A binder for the DYT1-like transcription factor from Syzygium oleosum has to deal with a chemically mixed site. Leucines, isoleucine and phenylalanine on the target's helices offer greasy surface to cover, while nearby strands and loops present charged side chains and backbone groups that need partners if water is displaced. All structures and outcomes here were computed, and none was tested experimentally.

The target sequence: MQIPKNLLIIFVQTYMSIDSDPANFLVLFCLCQMNLATILDDAESYIVELQKNVKALSDQLLETEALCEDRPKALVDEIDAAQDMEANGIKPDVQVTSIDEHKLWIKIVIPKRRSRFTKLLETLSICGFELTDPSVTAFKGAMLISSCMEGASGEMLKASRTKDLLQEIIKGI

The starting design, a 70-residue minibinder: GTVTVTVEVSDAGIITITVTAPIDIDGKDLTLIISNYYDVDDNRVFIRVRIRNKNDRIVRSRSRVIKLPQ

Folding the sequences together gives this model.
């Protein structure tokens, strides 16, 4: 189902004219969720295909190794990620560089862990920060995140304070 | 203006779906951006709705985490 442009225009026009009211922004958010659910249904088929391909490759790898009664646990996978990083000379790191008074460039290298990226986004949003088009890749157990960062209200940002904050957030996720 | 949908897949297992739409409110040219970040291992989506002005500044931003149905 295609999203009607006129419907989007009408809803945003209505709610931007009373945009000081948070309840109206939540109604816009719920409308966007309904449209996103339709878009996510199309992407879900692609996700299911990817999961199937990953499982098939994983099963092929296990067939070439000796059978083991114990399966790796999620916690063991996280320990393996840190060990893989150390074996390849990759150290956890946080870099913050000013682009201008309102935008920072961040680079984060941390051990890959389940849910960690979405926890990072959620925590940054609570703290009033926005990542713009983040790039997330995996390499030798590491999760590498690069992004432009802005204040959610368009405020000025200082690199050193933001770096300290990012380091504290990363400890808690 | 055209509504654009992009889907990006990362080798970190993150699927990003972005909806971008130009909008006009009270004669102001604005951009609506809805970003969805899905971690394939987590069955959860972080959703962010942003509105930017013509100078590429954030005017509004809201976010939510949603569990997807199985």
């Amino acid at each position: 189902m295609q999203i009607p442009k006129n419907l989007l225009i009408i809803f945003v026009q209505t709610y931007m004219s009373i945009d000081s009211d948070p309840a109206n922004f939540l109604v816009l958010f719920c409308l966007c969720q309904m449209n996103l659910a339709t878009i996510l249904d199309d992407a879900e088929s692609y996700i299911v295909e990817l999961q199937k391909n990953v499982k098939a490759l994983s099963d092929q790898l296990l067939e070439t190794e000796a059978l083991c009664e114990d399966r790796p646990k999620a916690l063991v996978d996280e320990i393996d990620a840190a060990q893989d990083m150390e074996a390849n000379g990759i150290k956890p790191d946080v870099q913050v560089t000013s682009i201008d008074e309102h935008k920072l460039w961040i680079k984060i290298v941390i051990p890959k862990r389940r849910s960690r990226f979405t926890k990072l986004l959620e925590t940054l949003s609570i703290c009033g920060f926005e990542l713009t088009d983040p790039s997330v890749t995996a390499f030798k157990g590491a999760m590498l995140i690069s992004s432009c960062m802005e204040g959610a209200s368009g405020e000025m940002l200082k690199a050193s304070r933001t770096k300290d904050l990012l380091q504290e957030i990363i400890k808690g996720i | 203006g055209t509504v654009t949908v992009t889907v990006e897949v990362s080798d970190a297992g993150i699927i990003t779906i972005t909806v971008t739409a130009p909008i006009d409110i009270d004669g102001k040219d604005l951009t609506l951006i809805i970003s969805n970040y899905y971690d394939v291992d987590d069955n959860r989506v972080f959703i962010r709705v942003r509105i930017r002005n013509k100078n590429d500044r954030i005017v509004r931003s809201r976010s939510r985490v949603i569990k997807l149905p199985q």

Every change was made in the binder and judged against the working design, meaning the best one up to that point.

Let's talk about Val3→Pro. It made no real difference to predicted binding. Val3, in a loop near the binder's N-terminus, only grazed target Leu8, and proline found no steady contact. The pose moved and some packing elsewhere was lost, but this position appeared to contribute little. The working design kept valine.

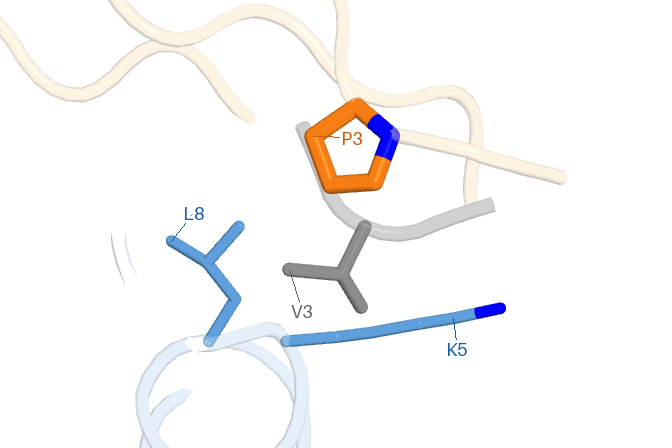
Val3→Pro near target Lys5 and Leu8, with the old side chain gray, the new one orange and target residues blue. Dashes in these pictures mark polar contacts in a single prediction; only those that persist from model to model count as bonds in the text.

In the Val59→Ile, Arg62→Glu variant, the binder's predicted hold on the target was stronger. Both positions lie in the fifth strand. Val59 had brushed target Met16, whereas isoleucine had no steady partner. Arg62 had rested on target Phe25, and glutamate lay against target Leu36 instead. In the shifted pose, binder Val45, Ile47 and Val49 gained packing on target Ile47, Ala43 and Leu36, respectively, although other contacts went. That hydrophobic packing may explain the gain, but neither change could be credited alone. Both entered the working design.

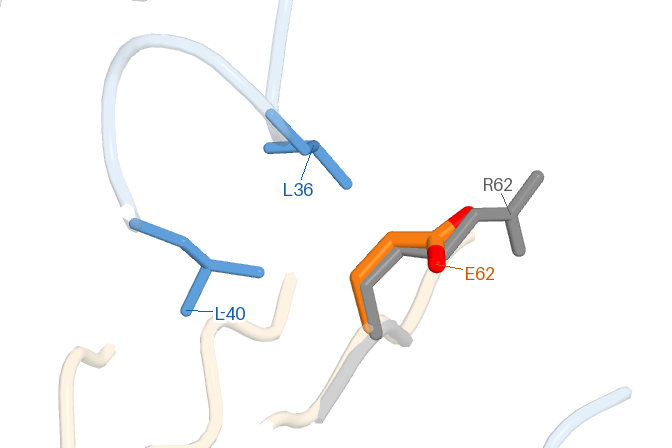
Arg62→Glu near target Leu36 and Leu40, with the old binder laid onto the new pose.

For the Glu8→Arg variant, the interface was predicted to bind worse. Glu8, in the first strand, had no steady contact, while arginine formed a salt bridge with target Asp133 and a hydrogen bond to the backbone of target Pro134. However, the pose shifted and binder Arg50 left target Thr132. The attractive new pairing apparently did not repay the rearrangement, and Glu8 stayed.

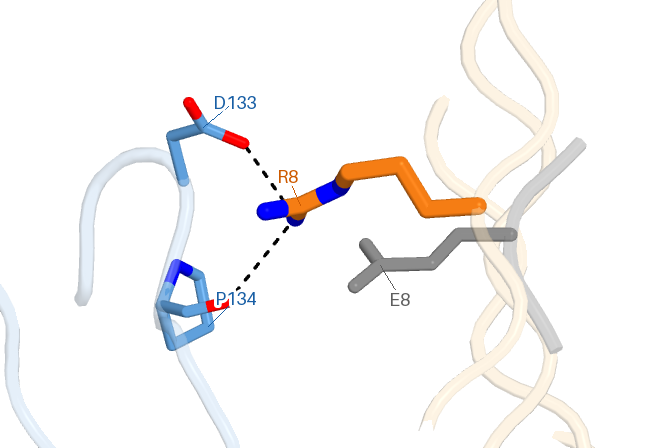
Arg replacing Glu8, beside target Asp133 and Pro134.

Next came Asp56→Asn with Glu62→Asn, which badly hurt predicted binding. Asp56, in a loop, had formed a salt bridge with target Lys103, which neutral asparagine hardly reached. Asn62 lost the contact with target Leu36, and binder Val45 and Ile47 lost helix packing. Either the missing charge pair or the shorter side chain at 62 could have been responsible. Both changes were dropped.

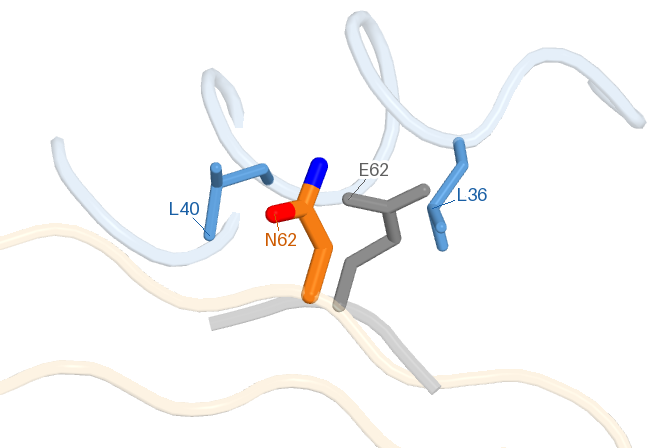
Glu62→Asn near target Leu36 and Leu40.

In the Tyr37→Lys, Asp39→Ser variant, the modelled hold was far weaker, and no reliable pose emerged. In the third strand, Tyr37 had covered target Phe117, Leu121 and Pro134, while Asp39 only skimmed target Ser115 and Thr118. Putting a charge in place of a ring on that hydrophobic patch was the likelier culprit, though it was not tested alone. The pair was discarded.

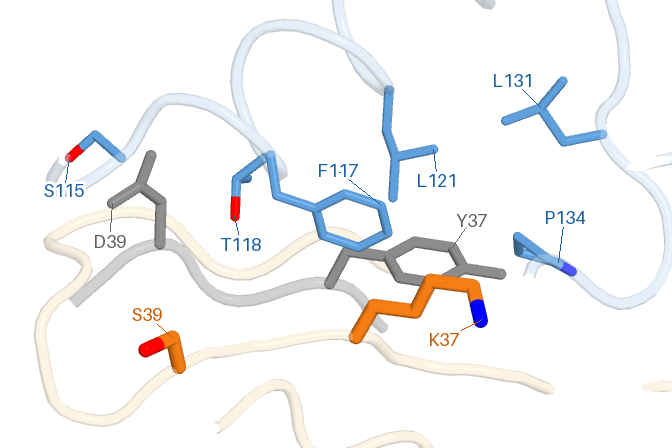
Tyr37→Lys and Asp39→Ser near target Ser115, Phe117, Thr118, Leu121 and Pro134.

For the Ile14→Met, Glu62→Asp variant, the computed interface bound far worse, again without a trustworthy pose. Ile14, in the second strand, had leaned on target Phe117, and Glu62 on target Leu36. Methionine is more flexible than isoleucine, and aspartate keeps glutamate's charge with less reach, so either might have loosened the packing. Neither was kept.

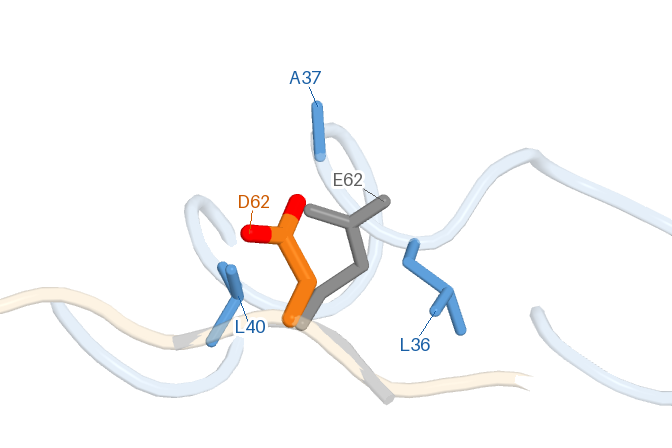
Glu62→Asp near target Leu36, Ala37 and Leu40.

Consider Ala12→Gln with Tyr37→Phe, which hurt predicted binding. Loop residue Ala12 had sat against target Val136 and Thr137. Glutamine kept those, reached target Lys112 and Ala138, and hydrogen-bonded to the backbone of target Thr137 and Ala142. Phe37 covered the same patch as tyrosine, while binder Arg50 lost target Thr132. The larger residue at 12 may have nudged the binder aside, or the missing hydroxyl may have mattered. Both were set aside.

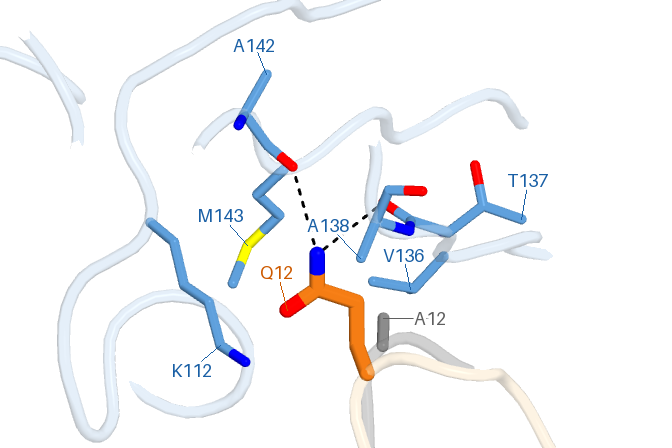
Ala12→Gln near target Lys112, Val136, Thr137, Ala138 and Ala142, with the old binder laid onto the new pose.

In the Val65→Gly variant, the predicted hold was much weaker. Val65, in the fifth strand, had packed against target Glu122, which glycine scarcely touched. Binder Arg50 also lost target Thr132, and binder Arg57 lost a hydrogen bond to target His102. Glycine removes the side chain and frees the backbone, so a looser strand could explain those distant losses. Valine stayed.

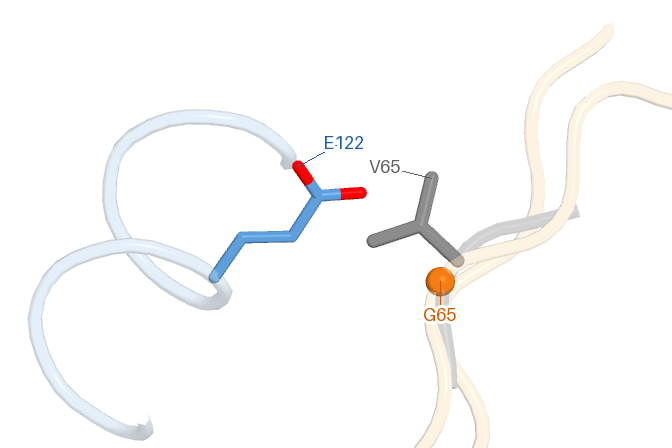
Val65→Gly beside target Glu122.

For the Asp41→Ser variant, the modelled interface bound worse. Loop residue Asp41 had lain at the fringe of target Lys112 and Arg114. Serine made a hydrogen bond to that arginine through its own backbone, and binder Arg52 displaced Arg50 as the partner of target Thr132. Even without a salt bridge, the negative charge had probably suited this positive loop, and it was retained.

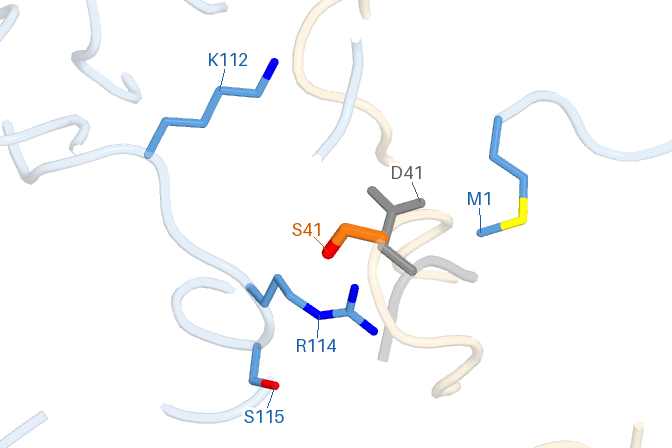
Asp41→Ser near target Lys112, Arg114 and Ser115.

Now take Ile23→Met with Arg60→Met. Together they severely hurt predicted binding and left no dependable pose. Ile23, in the second strand, had touched target Leu28, and Arg60, in the fifth, target Leu36. Methionine would seem reasonable beside leucines, so those contacts did not explain the result. The working design took neither change.

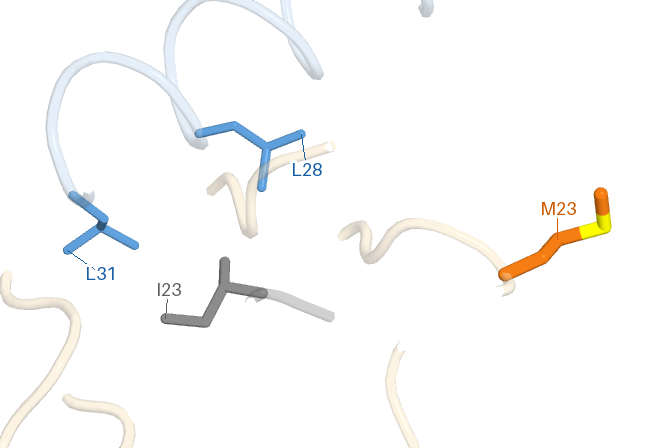
Ile23→Met near target Leu28 and Leu31, with the variant laid onto the earlier design's pose.

In the Asp11→Asn variant, the predicted hold was stronger. Both residues at this loop position packed on target Ala138 and hydrogen-bonded to its backbone. The pose shifted and binder Leu68 left target Ile47, so the contacts showed no obvious gain. One possibility is that a neutral amide made the same bond at a lower cost of shedding water. Asn11 joined the working design.

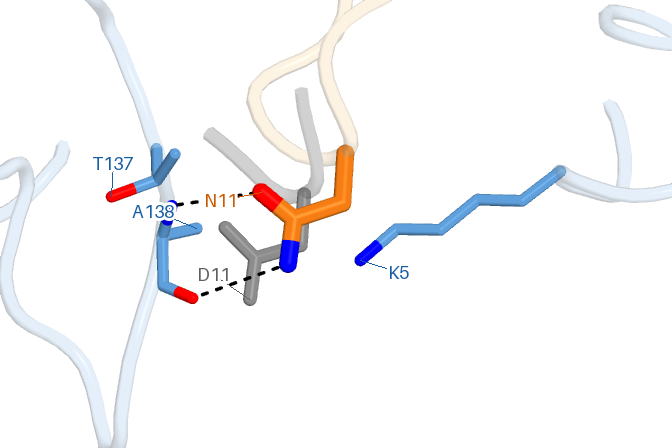
Asp11→Asn near target Lys5, Thr137 and Ala138.

For the Asp42→Gln variant, the interface was predicted to bind far worse. From its loop, Asp42 had formed a salt bridge with target Arg114 and a hydrogen bond to target Ser115. Glutamine preserved the hydrogen bond and packing but could not supply the charge. Binder Arg50 also lost its salt bridge to target Glu130 as the pose moved. The short acidic side chain looked like an anchor, and it stayed.

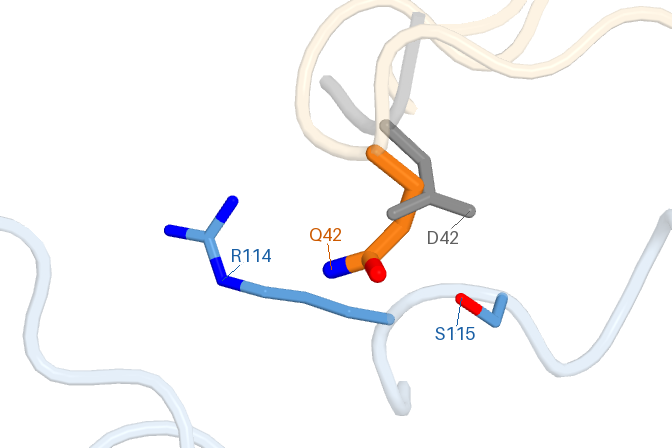
Asp42→Gln beside target Arg114 and Ser115.

Then there was Ala21→Trp with Phe46→Arg, which greatly hurt computed binding. Ala21, in the second strand, had no steady partner, and tryptophan merely brushed target Leu7. Phe46, in the fourth, had spread across target Thr118, Leu121 and Glu122. Arginine kept only Leu121 of these and added a hydrogen bond to target Ser125, while binder Asp42 lost target Arg114. Losing the flat hydrophobic ring was a plausible cause, though tryptophan's bulk could not be excluded. Both were rejected.

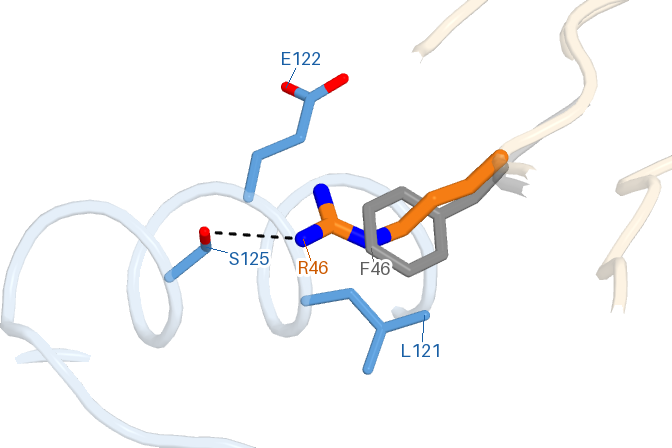
Phe46→Arg near target Leu121, Glu122 and Ser125, with the old binder laid onto the new pose.

In the Ile23→Phe variant, the modelled hold was weaker. Ile23 by now rested on target Met34, while phenylalanine found no lasting contact. The pose shifted and binder Arg50 came away from target Glu130. The branched side chain seemed to fit in a way that added hydrophobic bulk did not, so isoleucine remained.

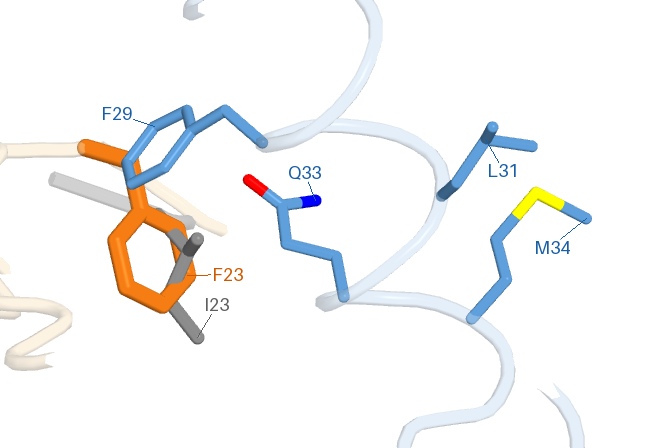
Ile23→Phe near target Phe29, Leu31, Gln33 and Met34.

For the Ser63→Gln variant, the predicted interface bound worse. Ser63, in the fifth strand, had hydrogen-bonded to target Ser125. Glutamine only pressed against that residue, and binder Arg50 lost its packing on target Thr132. The longer side chain probably overshot a partner that a small hydroxyl reached well. Serine was kept.

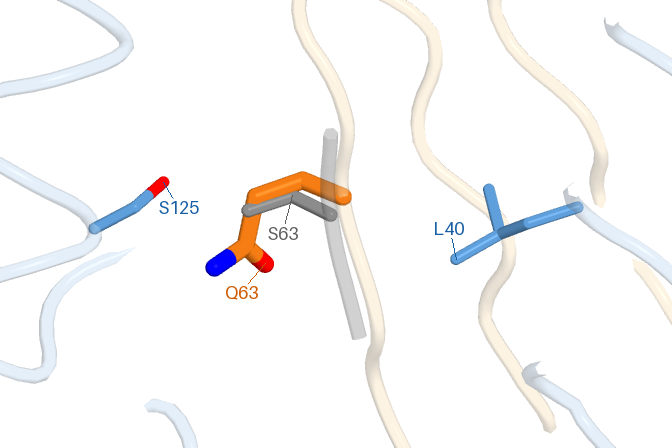
Ser63→Gln near target Leu40 and Ser125.

Let's look at Arg48→Gln, which helped predicted binding. Arg48, in the fourth strand, had formed a salt bridge with target Glu130, and glutamine replaced it with a hydrogen bond while keeping the packing. Binder Ser61 gained contact with target Ala152, and binder Arg50 lost its hydrogen bond to the backbone of target Thr132. Since Arg50 already paired with Glu130, a neutral neighbour may have relieved crowding of positive charge. Gln48 was carried forward.

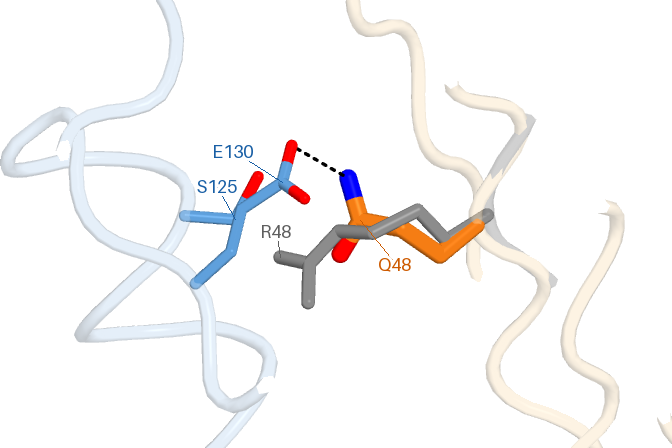
Arg48→Gln near target Ser125 and Glu130, with the old binder laid onto the new pose.

In the Val65→Ala variant, the predicted hold was essentially unchanged. Alanine still packed on target Glu122, although binder Gln48 lost its hydrogen bond to target Glu130. Set beside the glycine result, this suggested that a methyl group was enough to maintain the contact or steady the strand. With nothing gained, valine stayed.

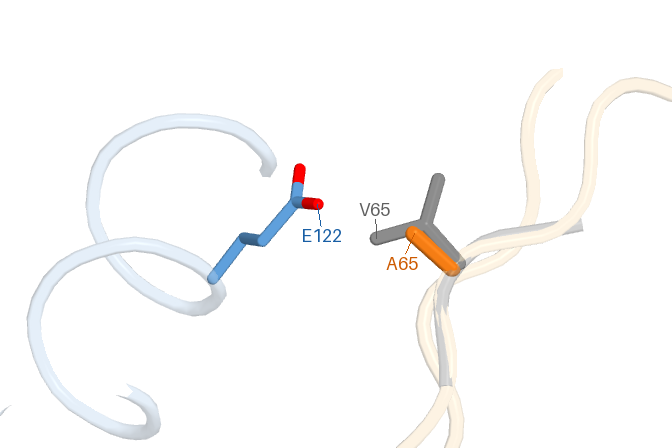
Val65→Ala beside target Glu122, with the old binder laid onto the new pose.

For the Ala21→Glu variant, the modelled interface bound about the same. Neither residue had a steady target contact, though the pose moved and binder Asp42 lost its packing on target Ser115. The position evidently lay far enough from the interface to tolerate a charge. The working design kept alanine.

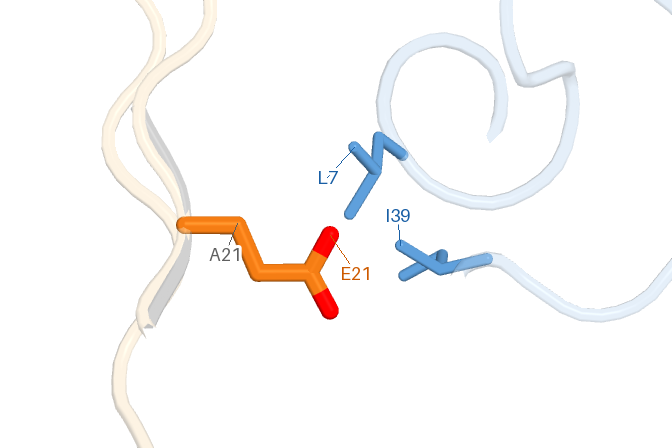
Ala21→Glu near target Leu7 and Ile39, with the old binder laid onto the new pose.

The best design overall carried Asp11→Asn, Arg48→Gln, Val59→Ile and Arg62→Glu. It was predicted to bind far better than the start, with a confidently modelled interface.

Its sequence: GTVTVTVEVSNAGIITITVTAPIDIDGKDLTLIISNYYDVDDNRVFIQVRIRNKNDRIIRSESRVIKLPQ

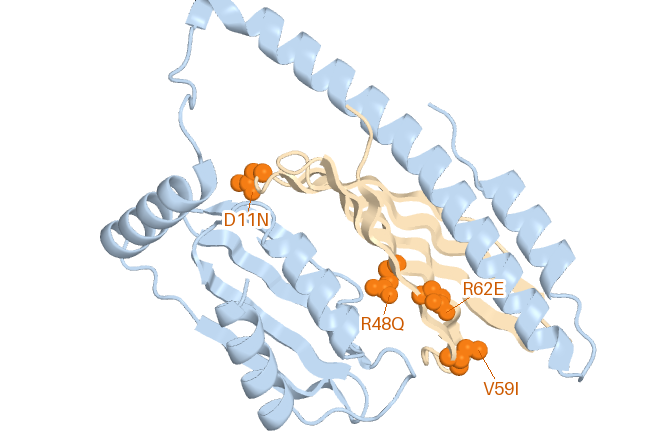
The whole final complex, with the target pale blue, the binder pale orange and side chains that differ from the start as orange spheres.

So what did this target want? The predictions favored hydrophobic cover for its helices: binder Tyr37 and Ile14 on target Phe117, binder Tyr37 and Phe46 on target Leu121, and binder Ile47 on target Leu36 and Leu40. Designs that put a charge in place of either ring fared much worse, although each carried a second change.

Around that core, they favored acidic binder residues facing the target's basic ones: Asp42 at Arg114, Asp41 nearby and, less certainly, Asp56 at Lys103. Binder Arg50 and Arg52 paired with target Glu130 and Glu150. Neutral amides did better than the original charges at binder position 11, against the backbone of target Ala138, and at 48, beside Arg50. Small Ser63 suited target Ser125, and binder position 65 needed at least a methyl against target Glu122. Ile59 and Glu62 were supported only as a pair.

The predictions argued against glycine at 65, extra bulk at 23 or 63, and removing the negative charge at 41 or 42. They also argued against chasing new contacts for their own sake, since Arg8 and Gln12 both made fresh polar bonds in designs that fared worse overall.